Biochemist: Let's start with the target. It is TfoX from Bacilli, a protein associated with competence, the state in which bacteria take up DNA from outside. The sequence shown may be only one domain of it. The binder is a small helical protein. Here are the two chains.
Target, TfoX: MKISDMKNLGAINEEKLNSVGIKSAEELQSIGTEKAYLLVKDLVDDEACLHFLYALEGAIQDIPKKDLTDQQRTELRKLYQRAK
Starting binder: MSKAEEFREAIEELERLGRRLKRALEEAPESQREDVEHEYERLERQLDYFREQLALMESGDEAAFSAEQARIVMRLLEKQIARYKRLLERLEQ

Modelled complex:
Amino acid sequence: MKISDMKNLGAINEEKLNSVGIKSAEELQSIGTEKAYLLVKDLVDDEACLHFLYALEGAIQDIPKKDLTDQQRTELRKLYQRAK
Amino acid sequence: MSKAEEFREAIEELERLGRRLKRALEEAPESQREDVEHEYERLERQLDYFREQLALMESGDEAAFSAEQARIVMRLLEKQIARYKRLLERLEQ
Repeated sequence: MKISDMKNLGAINEEKLNSVGIKSAEELQSIGTEKAYLLVKDLVDDEACLHFLYALEGAIQDIPKKDLTDQQRTELRKLYQRAK
Repeated sequence: MSKAEEFREAIEELERLGRRLKRALEEAPESQREDVEHEYERLERQLDYFREQLALMESGDEAAFSAEQARIVMRLLEKQIARYKRLLERLEQ
């Protein structure tokens, strides 16, 4: 399954993920949100934002990012602050 | 030289920059220490990634590591080497 077919992720996100070797929904699910975010931030887009983290987590769970729980958002916000 | 050998040599260059950055961290004034430490940790994560890519490249399995992926990661690695050279030139002045 292509990354751009996942919820929350479009062609631009797909291009960034492909550029670090994450080429399918299955690969993204296997790698997980934290590693995928850090690879893109470190190697491709230093300005990767918190909304990208929400998009990744929602896509992996197959839910819209707006449906993430407050606890999930809090944990992702902690990751975002550590990676800054 | 082979693409794997070229990639390995580039990884070794980034490793040398990492050792310089670690020394810069050890000598950093307190006002800069947190920022230099974040850059060092970031460089170490990148080395882990590039070493994983080298292992895939050396496996010889085209399905696992295509020629296109090799070009992409080599370009990414060259960008990081240039970035850290500039950073170290500023820190070591």

Structural biologist: The site on the target is mixed. Val20, Leu38, Leu39, Leu43 and Val44 give it a greasy side, Asp42 and Asp46 give it negative charge, and Lys23, Lys41, Arg82 and Lys84 are positive. In the starting binder, helix 2 supplies most of the contacts and helix 3 adds a few. Keep in mind that everything here is computed: a model proposes the complexes and judges how well each should bind, and nothing has been measured at the bench.

Biochemist: The first candidate is Y49W, in the middle of helix 2. Summarise the predicted binding consequence for TfoX.

Structural biologist: Enhanced binding, by the prediction, so Trp49 is carried forward. The binder's Tyr49 lies against target Val20, Leu39 and Leu43, and its side chain hydrogen-bonds to the backbone of Val20. Trp49 gives up that hydrogen bond and the Val20 contact but stays packed on Leu39 and Leu43. A likely reason is that the larger aromatic ring suits the two leucines better.

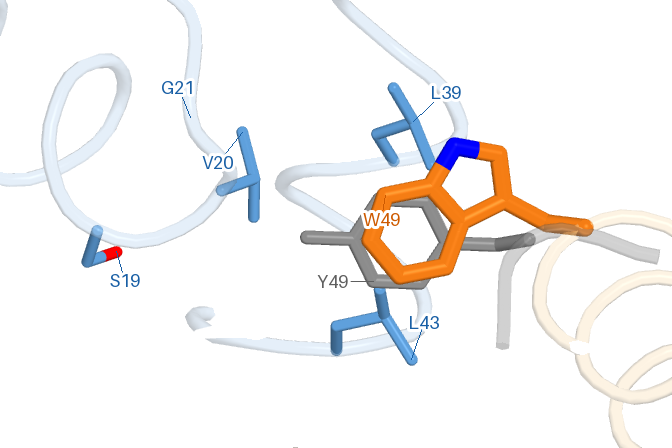
Close-up of Y49W, with the old side chain in gray, the new one in orange and target residues Ser19, Val20, Gly21, Leu39 and Leu43 in blue. Here and below, any dashes link polar atoms that lie close in one sampled model; the discussion ignores those that don't recur across predictions.

Biochemist: Next, a double swap: R45G in helix 2 with I72L in helix 3. Is there any predicted binding penalty?

Structural biologist: None, and no predicted bonus either, so the best design so far stays as it was. Arg45 packs on target Leu38 and pairs with Asp42, while Gly45 only grazes Leu39. Ile72 has light contacts around Ser19, and Leu72 has no lasting ones. The whole pose shifts, though. The binder's Arg42 now reaches Leu38 and the backbone of Ala83, and His38 trades its Lys84 contacts for packing on Arg82. Those gains may offset the losses, but the two swaps can't be separated.

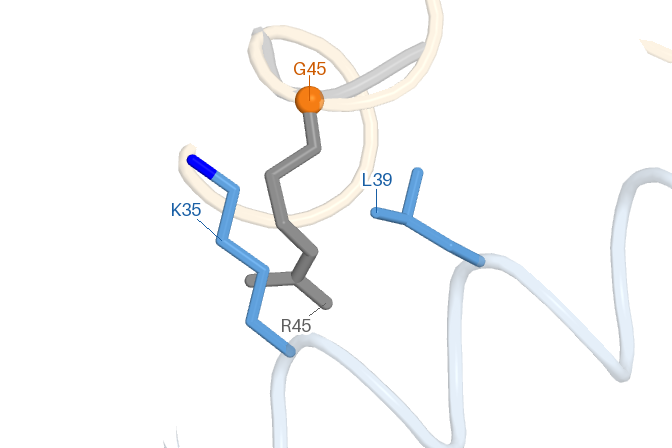
Close-up of R45G, with the old binder laid onto the new pose and target residues Lys35 and Leu39 drawn.

Biochemist: Now E68R and K79H, both in helix 3. Is this candidate predicted to be better, worse, or the same as the best design so far?

Structural biologist: Worse, according to the model, and it is set aside. Glu68 forms a salt bridge with target Lys23, and Arg68 has no lasting contact with the target. Putting a positive side chain where a negative one faced a lysine probably hurts. Lys79 only brushes Leu43 beforehand and His79 touches nothing, so its share looks small, though it is not tested alone.

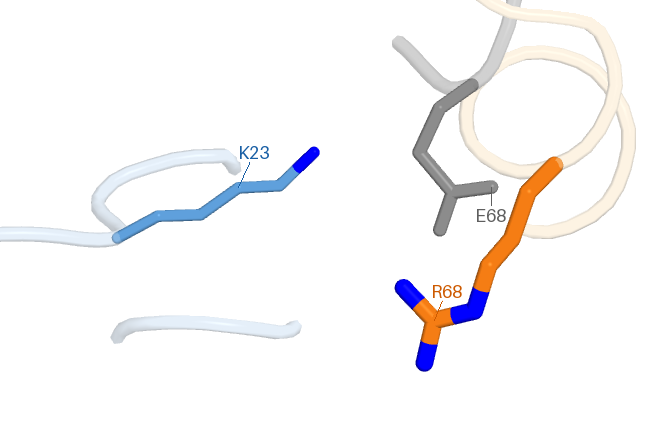
Close-up of E68R, with target residue Lys23 drawn.

Biochemist: A four-way candidate: R42H and Q46H in helix 2, E68D and L76A in helix 3. Does it weaken or strengthen the predicted association?

Structural biologist: It weakens it, by a large predicted margin, and the best design so far is kept. Before the swaps, Arg42 pairs with target Asp42 and Asp46, Gln46 hydrogen-bonds to the backbone of Asp42 and packs on Leu43, Glu68 pairs with Lys23, and Leu76 packs on Val20 and Leu43. With all four changed, the model can't place the binder reliably, so there are no new contacts to read. Trading arginine's firm positive charge for histidine may be part of it, but no single swap can be blamed.

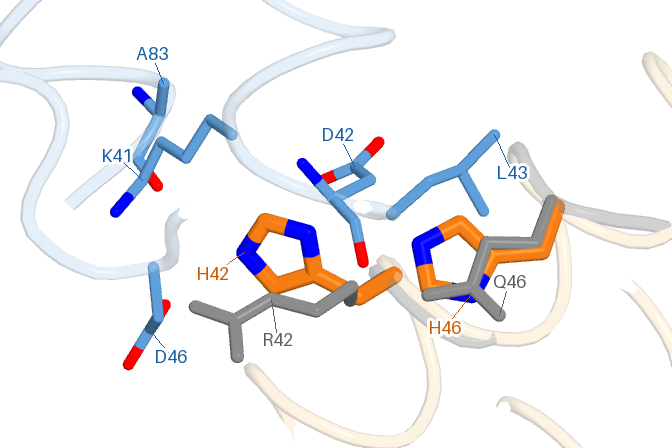
Close-up of R42H and Q46H, with the variant laid onto the earlier design's pose and target residues Lys41, Asp42, Leu43, Asp46 and Ala83 drawn.

Biochemist: Back to position 49 with a single swap, W49I. Evaluate it on the predictions: better binder, worse binder, or equivalent?

Structural biologist: A far worse binder, as modelled, so Trp49 stays. Trp49 packs on target Leu39 and Leu43. Isoleucine is greasy too, but it is smaller and has no aromatic ring, and the model no longer finds a dependable pose. Since this swap is alone, the drop belongs to it. The inference is that this spot needs a broad aromatic surface, not just any hydrophobic side chain.

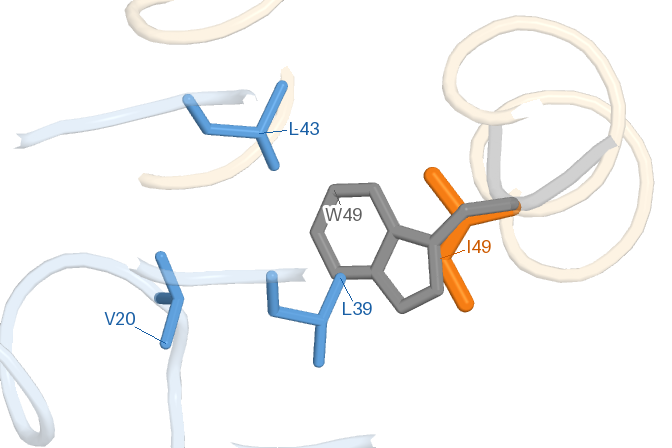
Close-up of W49I, with the variant laid onto the earlier design's pose and target residues Val20, Leu39 and Leu43 drawn.

Biochemist: Then Q46S in helix 2 together with Q69D in helix 3. What would you expect for binding?

Structural biologist: Expect stronger binding, on the model's prediction. Both swaps are carried forward. Ser46 has only light contact with target Asp42 and Leu43, where Gln46 packed on both and hydrogen-bonded to the Asp42 backbone. The binder's Gln80 now makes a hydrogen bond to that same backbone. Asp69 gains a salt bridge with Lys23, where Gln69 merely brushed Val20 and Gly21. That new charge pair is a reasonable explanation, although the swaps came together.

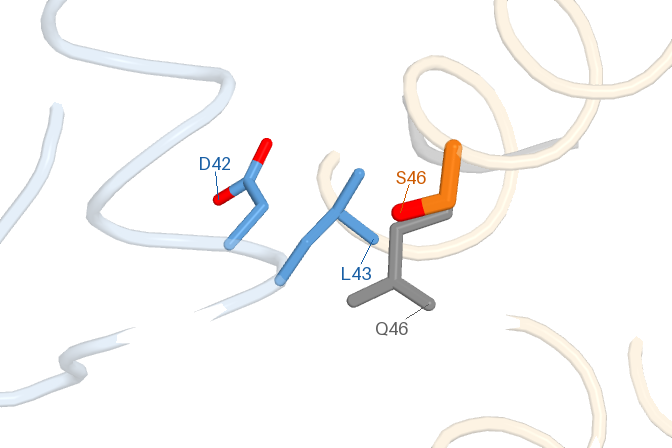
Close-up of Q46S, with target residues Asp42 and Leu43 drawn.

Biochemist: The next candidate pairs R42Y in helix 2 with L76F in helix 3. Summarise the predicted binding consequence.

Structural biologist: Sharply reduced binding, by the prediction, and neither swap is kept. Arg42 holds salt bridges with target Asp42 and Asp46 and hydrogen-bonds to the backbone of Lys41. Leu76 has only light contacts, with Ser19, Val20, Leu43 and Val44. The model gives no trustworthy pose for the pair. Tyrosine can't supply arginine's positive charge, which may matter beside two aspartates, but Phe76 could be contributing too.

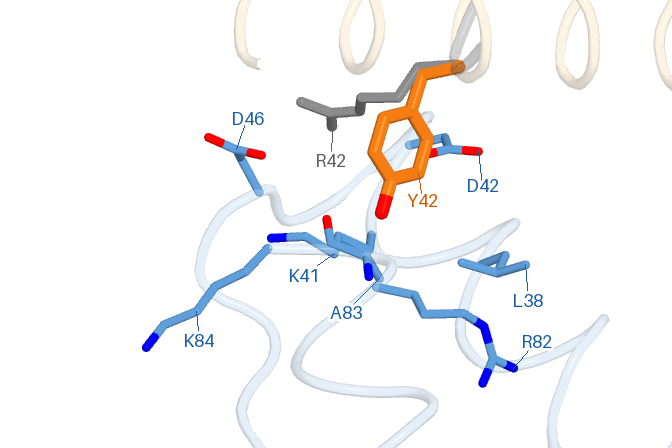
Close-up of R42Y, with the variant laid onto the earlier design's pose and target residues Leu38, Lys41, Asp42, Asp46, Arg82, Ala83 and Lys84 drawn.

Biochemist: Both helix 2 arginines change in the next one: R42H and R45W. Any predicted binding penalty?

Structural biologist: Yes, a large predicted penalty, so both arginines remain. Each of them pairs with target Asp42. Arg42 also reaches Asp46, and Arg45 packs on Leu38. With histidine and tryptophan there instead, the placement becomes unreliable. Losing most of the positive charge facing the aspartates is the likely problem, though the test can't say which arginine matters more.

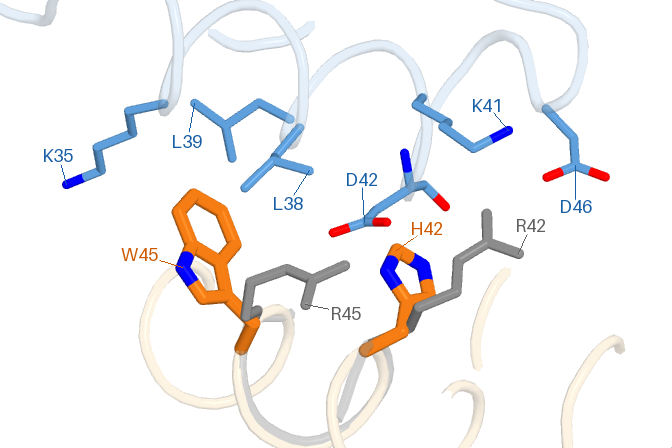
Close-up of R42H and R45W, with the variant laid onto the earlier design's pose and target residues Lys35, Leu38, Leu39, Lys41, Asp42 and Asp46 drawn.

Biochemist: A single swap in helix 3 now, D69N. Is it predicted to be better, worse, or the same as the best design so far?

Structural biologist: Worse, by the model's reckoning, and Asp69 is retained. Asp69 forms a salt bridge with target Lys23, while Asn69 keeps only a hydrogen bond to it. The binder's Glu68 takes up a salt bridge with Lys23, yet that doesn't rescue the candidate. His38 also loses its contacts with Ala83, and Trp49 its contact with Val20. The simplest reading is that a neutral side chain is a poorer partner for a lysine than a charged one.

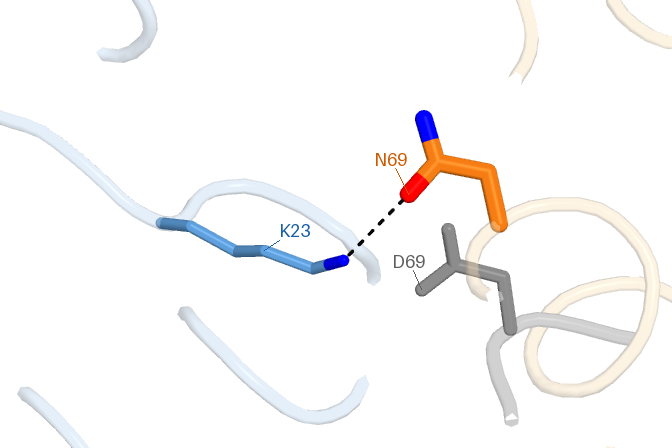
Close-up of D69N, with target residue Lys23 drawn.

Biochemist: Here is R42K in helix 2 with D69P in helix 3. Does it weaken or strengthen the predicted association?

Structural biologist: It weakens it greatly, the model predicts, and the best design so far is unchanged. Arg42 bridges target Asp42 and Asp46, and Asp69 pairs with Lys23. Lysine preserves the positive charge at 42, but proline removes the negative charge at 69 and generally fits poorly inside a helix. No pose can be trusted here. Proline is a plausible culprit, but the pairing leaves R42K unjudged.

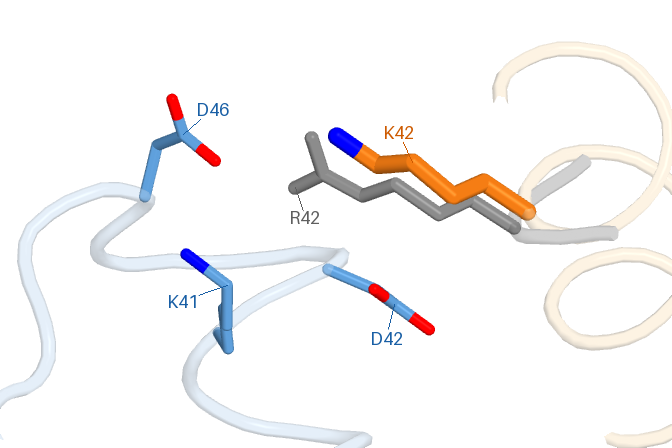
Close-up of R42K, with target residues Lys41, Asp42 and Asp46 drawn.

Biochemist: E6Q in helix 1 and I72T in helix 3 come next. Evaluate the pair as predicted: better binder, worse binder, or equivalent?

Structural biologist: A far better binder, on the prediction, and both swaps are carried forward. Position 6 has no lasting contact with the target in either form. Ile72 packs on target Ser19, and Thr72 does the same. Threonine's polarity may suit a serine neighbour better, but the contacts hardly change and don't account for so large a gain.

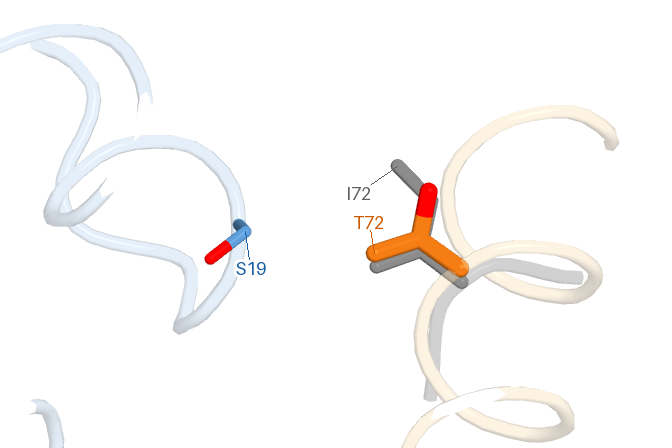
Close-up of I72T, with target residue Ser19 drawn.

Biochemist: Now W49Y in helix 2 with T72I in helix 3, which returns both positions to their starting residues. What would you expect?

Structural biologist: Expect much weaker binding, according to the model; Trp49 and Thr72 stay. Tyr49 regains a hydrogen bond to the backbone of target Val20 and still packs on Leu39 and Leu43. Ile72 only skims Ser19, where Thr72 packed on it. His38 loses its contacts with Ala83 and its hydrogen bond to the Lys84 backbone, while Glu52 gains a salt bridge with Lys35. The smaller ring at 49 may cost something, but the two swaps can't be told apart.

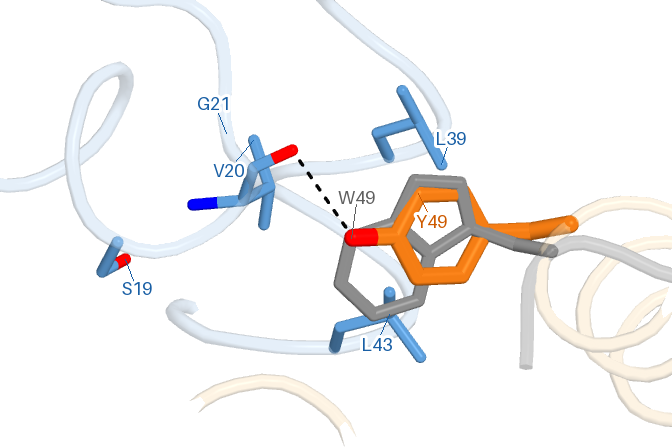
Close-up of W49Y, with target residues Ser19, Val20, Gly21, Leu39 and Leu43 drawn.

Biochemist: Four swaps at once: L14F in helix 1, D35E and E37A in helix 2, and E78R in helix 3. Summarise the predicted binding consequence.

Structural biologist: Enhanced binding, as predicted, so all four are carried forward. None of these positions has a lasting contact with the target, before or after. The interface therefore doesn't explain the gain. An effect on the binder's own fold is possible, but nothing here shows it.

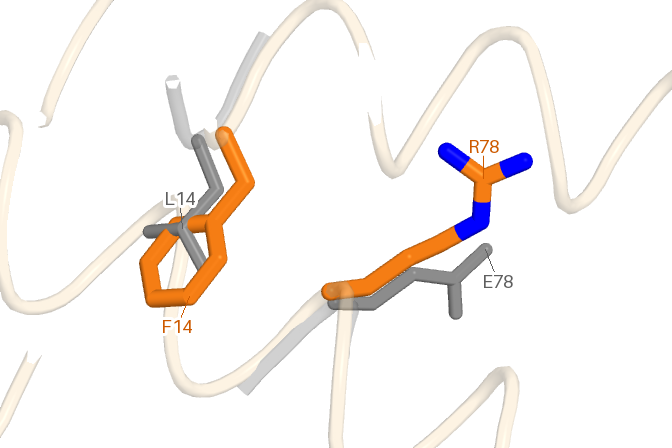
Close-up of L14F and E78R, with no target residue close enough to be drawn.

Biochemist: R42Y returns, this time by itself. Any predicted binding penalty?

Structural biologist: Yes, a severe one in the model, and Arg42 is kept. It pairs with target Asp42 and Asp46 and hydrogen-bonds to the Lys41 backbone. With Tyr42 the model has no dependable pose. Because nothing else changes, the loss belongs to this swap. Tyrosine is large and can hydrogen-bond, so the missing positive charge is the likeliest reason.

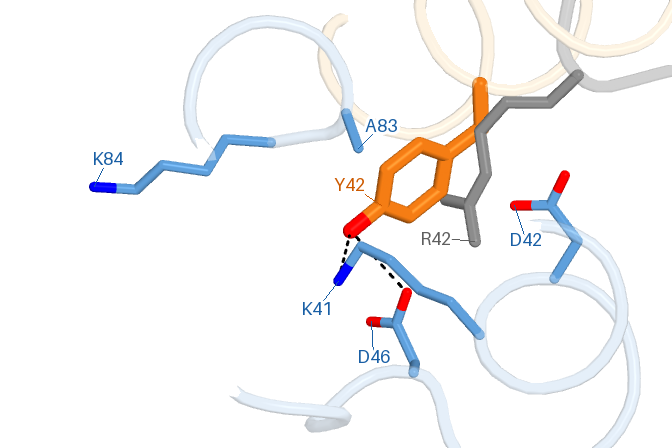
Close-up of R42Y, with target residues Lys41, Asp42, Asp46, Ala83 and Lys84 drawn.

Biochemist: Another four-way candidate: R42M and R45M in helix 2, T72V and L76N in helix 3. Is it predicted to be better, worse, or the same?

Structural biologist: Far worse, the model says, and none of the four is adopted. The binder sits differently on the target. Met42 packs on target Lys35, Leu38 and Leu39, and Met45 on Ile31 and Leu39, but the salt bridges to Asp42 and Asp46 are gone. Val72 loses Ser19, while Asn76 gains a hydrogen bond to the Leu43 backbone. Greasy contact seems not to make up for the lost charge pairs, though the shares of the four swaps remain unknown.

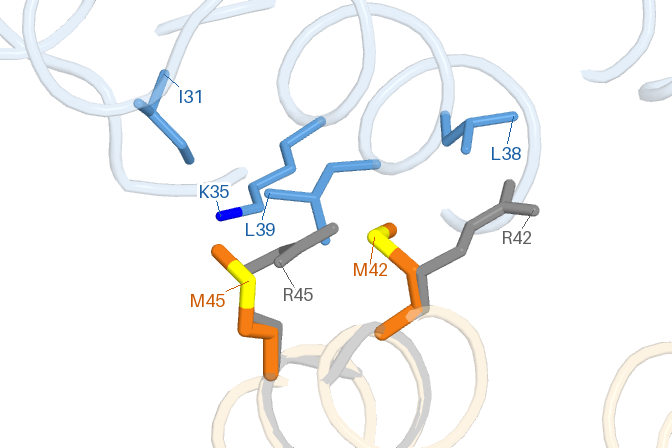
Close-up of R42M and R45M, with the old binder laid onto the new pose and target residues Ile31, Lys35, Leu38 and Leu39 drawn.

Biochemist: E62P sits in the loop before helix 3. Does it weaken or strengthen the predicted association?

Structural biologist: It does neither, by the prediction, so the best design so far stands. Neither Glu62 nor Pro62 has a lasting contact with the target, which fits the flat result. Proline is also generally easier to accept in a loop than within a helix.

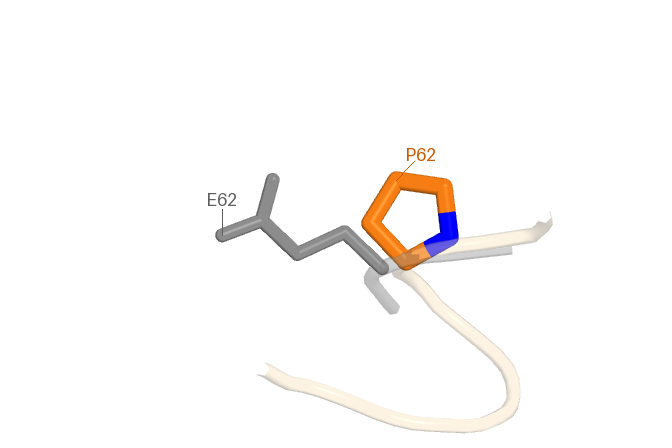
Close-up of E62P, with no target residue close enough to be drawn.

Biochemist: And R42S with S46L, one turn apart in helix 2. Evaluate it on the predictions: better binder, worse binder, or equivalent?

Structural biologist: A far worse binder, as computed, and it is not adopted. Ser42 barely reaches target Asp42, so Arg42's salt bridges are lost. Leu46 packs on Asp42 and Leu43 more firmly than Ser46 did, and Glu52 gains a salt bridge with Lys35. However, Phe50 loses Leu43 and Thr72 loses Ser19. The lost charge at 42 is the likely main cost, with Leu46's own effect unresolved.

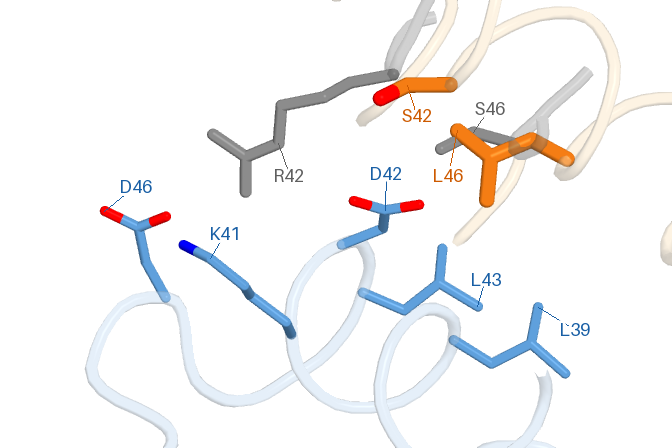
Close-up of R42S and S46L, with target residues Leu39, Lys41, Asp42, Leu43 and Asp46 drawn.

Biochemist: So which design finishes as the overall best?

Structural biologist: The one that took on the four swaps away from the interface, L14F, D35E, E37A and E78R. It also carries Y49W, Q46S, Q69D, E6Q and I72T, and is predicted to bind far better than the starting binder.
Final binder: MSKAEQFREAIEEFERLGRRLKRALEEAPESQREEVAHEYERLERSLDWFREQLALMESGDEAAFSAEDARTVMRLLRKQIARYKRLLERLEQ

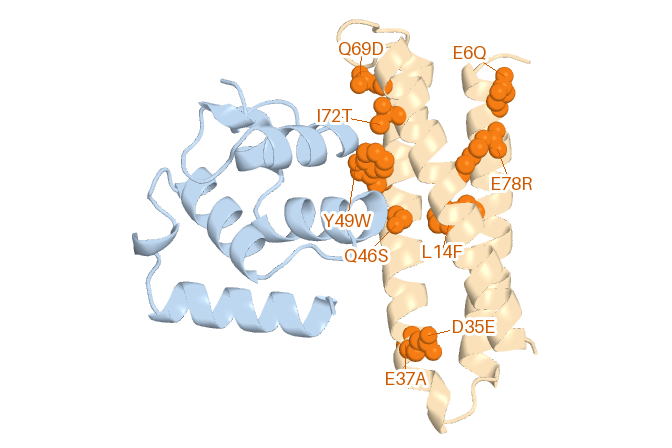
The whole final complex, with the target in pale blue, the binder in pale orange and the side chains that differ from the start shown as orange spheres.

Biochemist: What, then, does this target want from a binder?

Structural biologist: The predictions favor arginine at binder position 42, facing target Asp42 and Asp46. Every replacement tried there falls far behind, and tyrosine does so alone. Lysine was tried only beside a helix proline, so it remains open. Position 49 favors tryptophan over Leu39 and Leu43: isoleucine fails alone, and tyrosine trails in both comparisons, once with another swap alongside.

Near target Lys23, the predictions favor acids at 68 and 69. Asparagine at 69 is worse by itself, and arginine at 68 is worse in company. Threonine at 72, against Ser19, looks favorable, but it was never tested alone.

Biochemist: And the less certain positions?

Structural biologist: Arg45 pairs with Asp42 in the final model, yet glycine there, alongside I72L, came out level in a shifted pose, so its need is unsettled. Serine at 46 arrived with Asp69, so its own value is unclear. Leu76 was changed only within losing groups.

What to avoid is clearer: neutral side chains at 42, a small aliphatic one at 49, and loss of negative charge near Lys23. Proline inside helix 3 is a sensible thing to avoid too, though not proven here. Swaps away from the interface can also shift the prediction, for reasons the contacts don't reveal.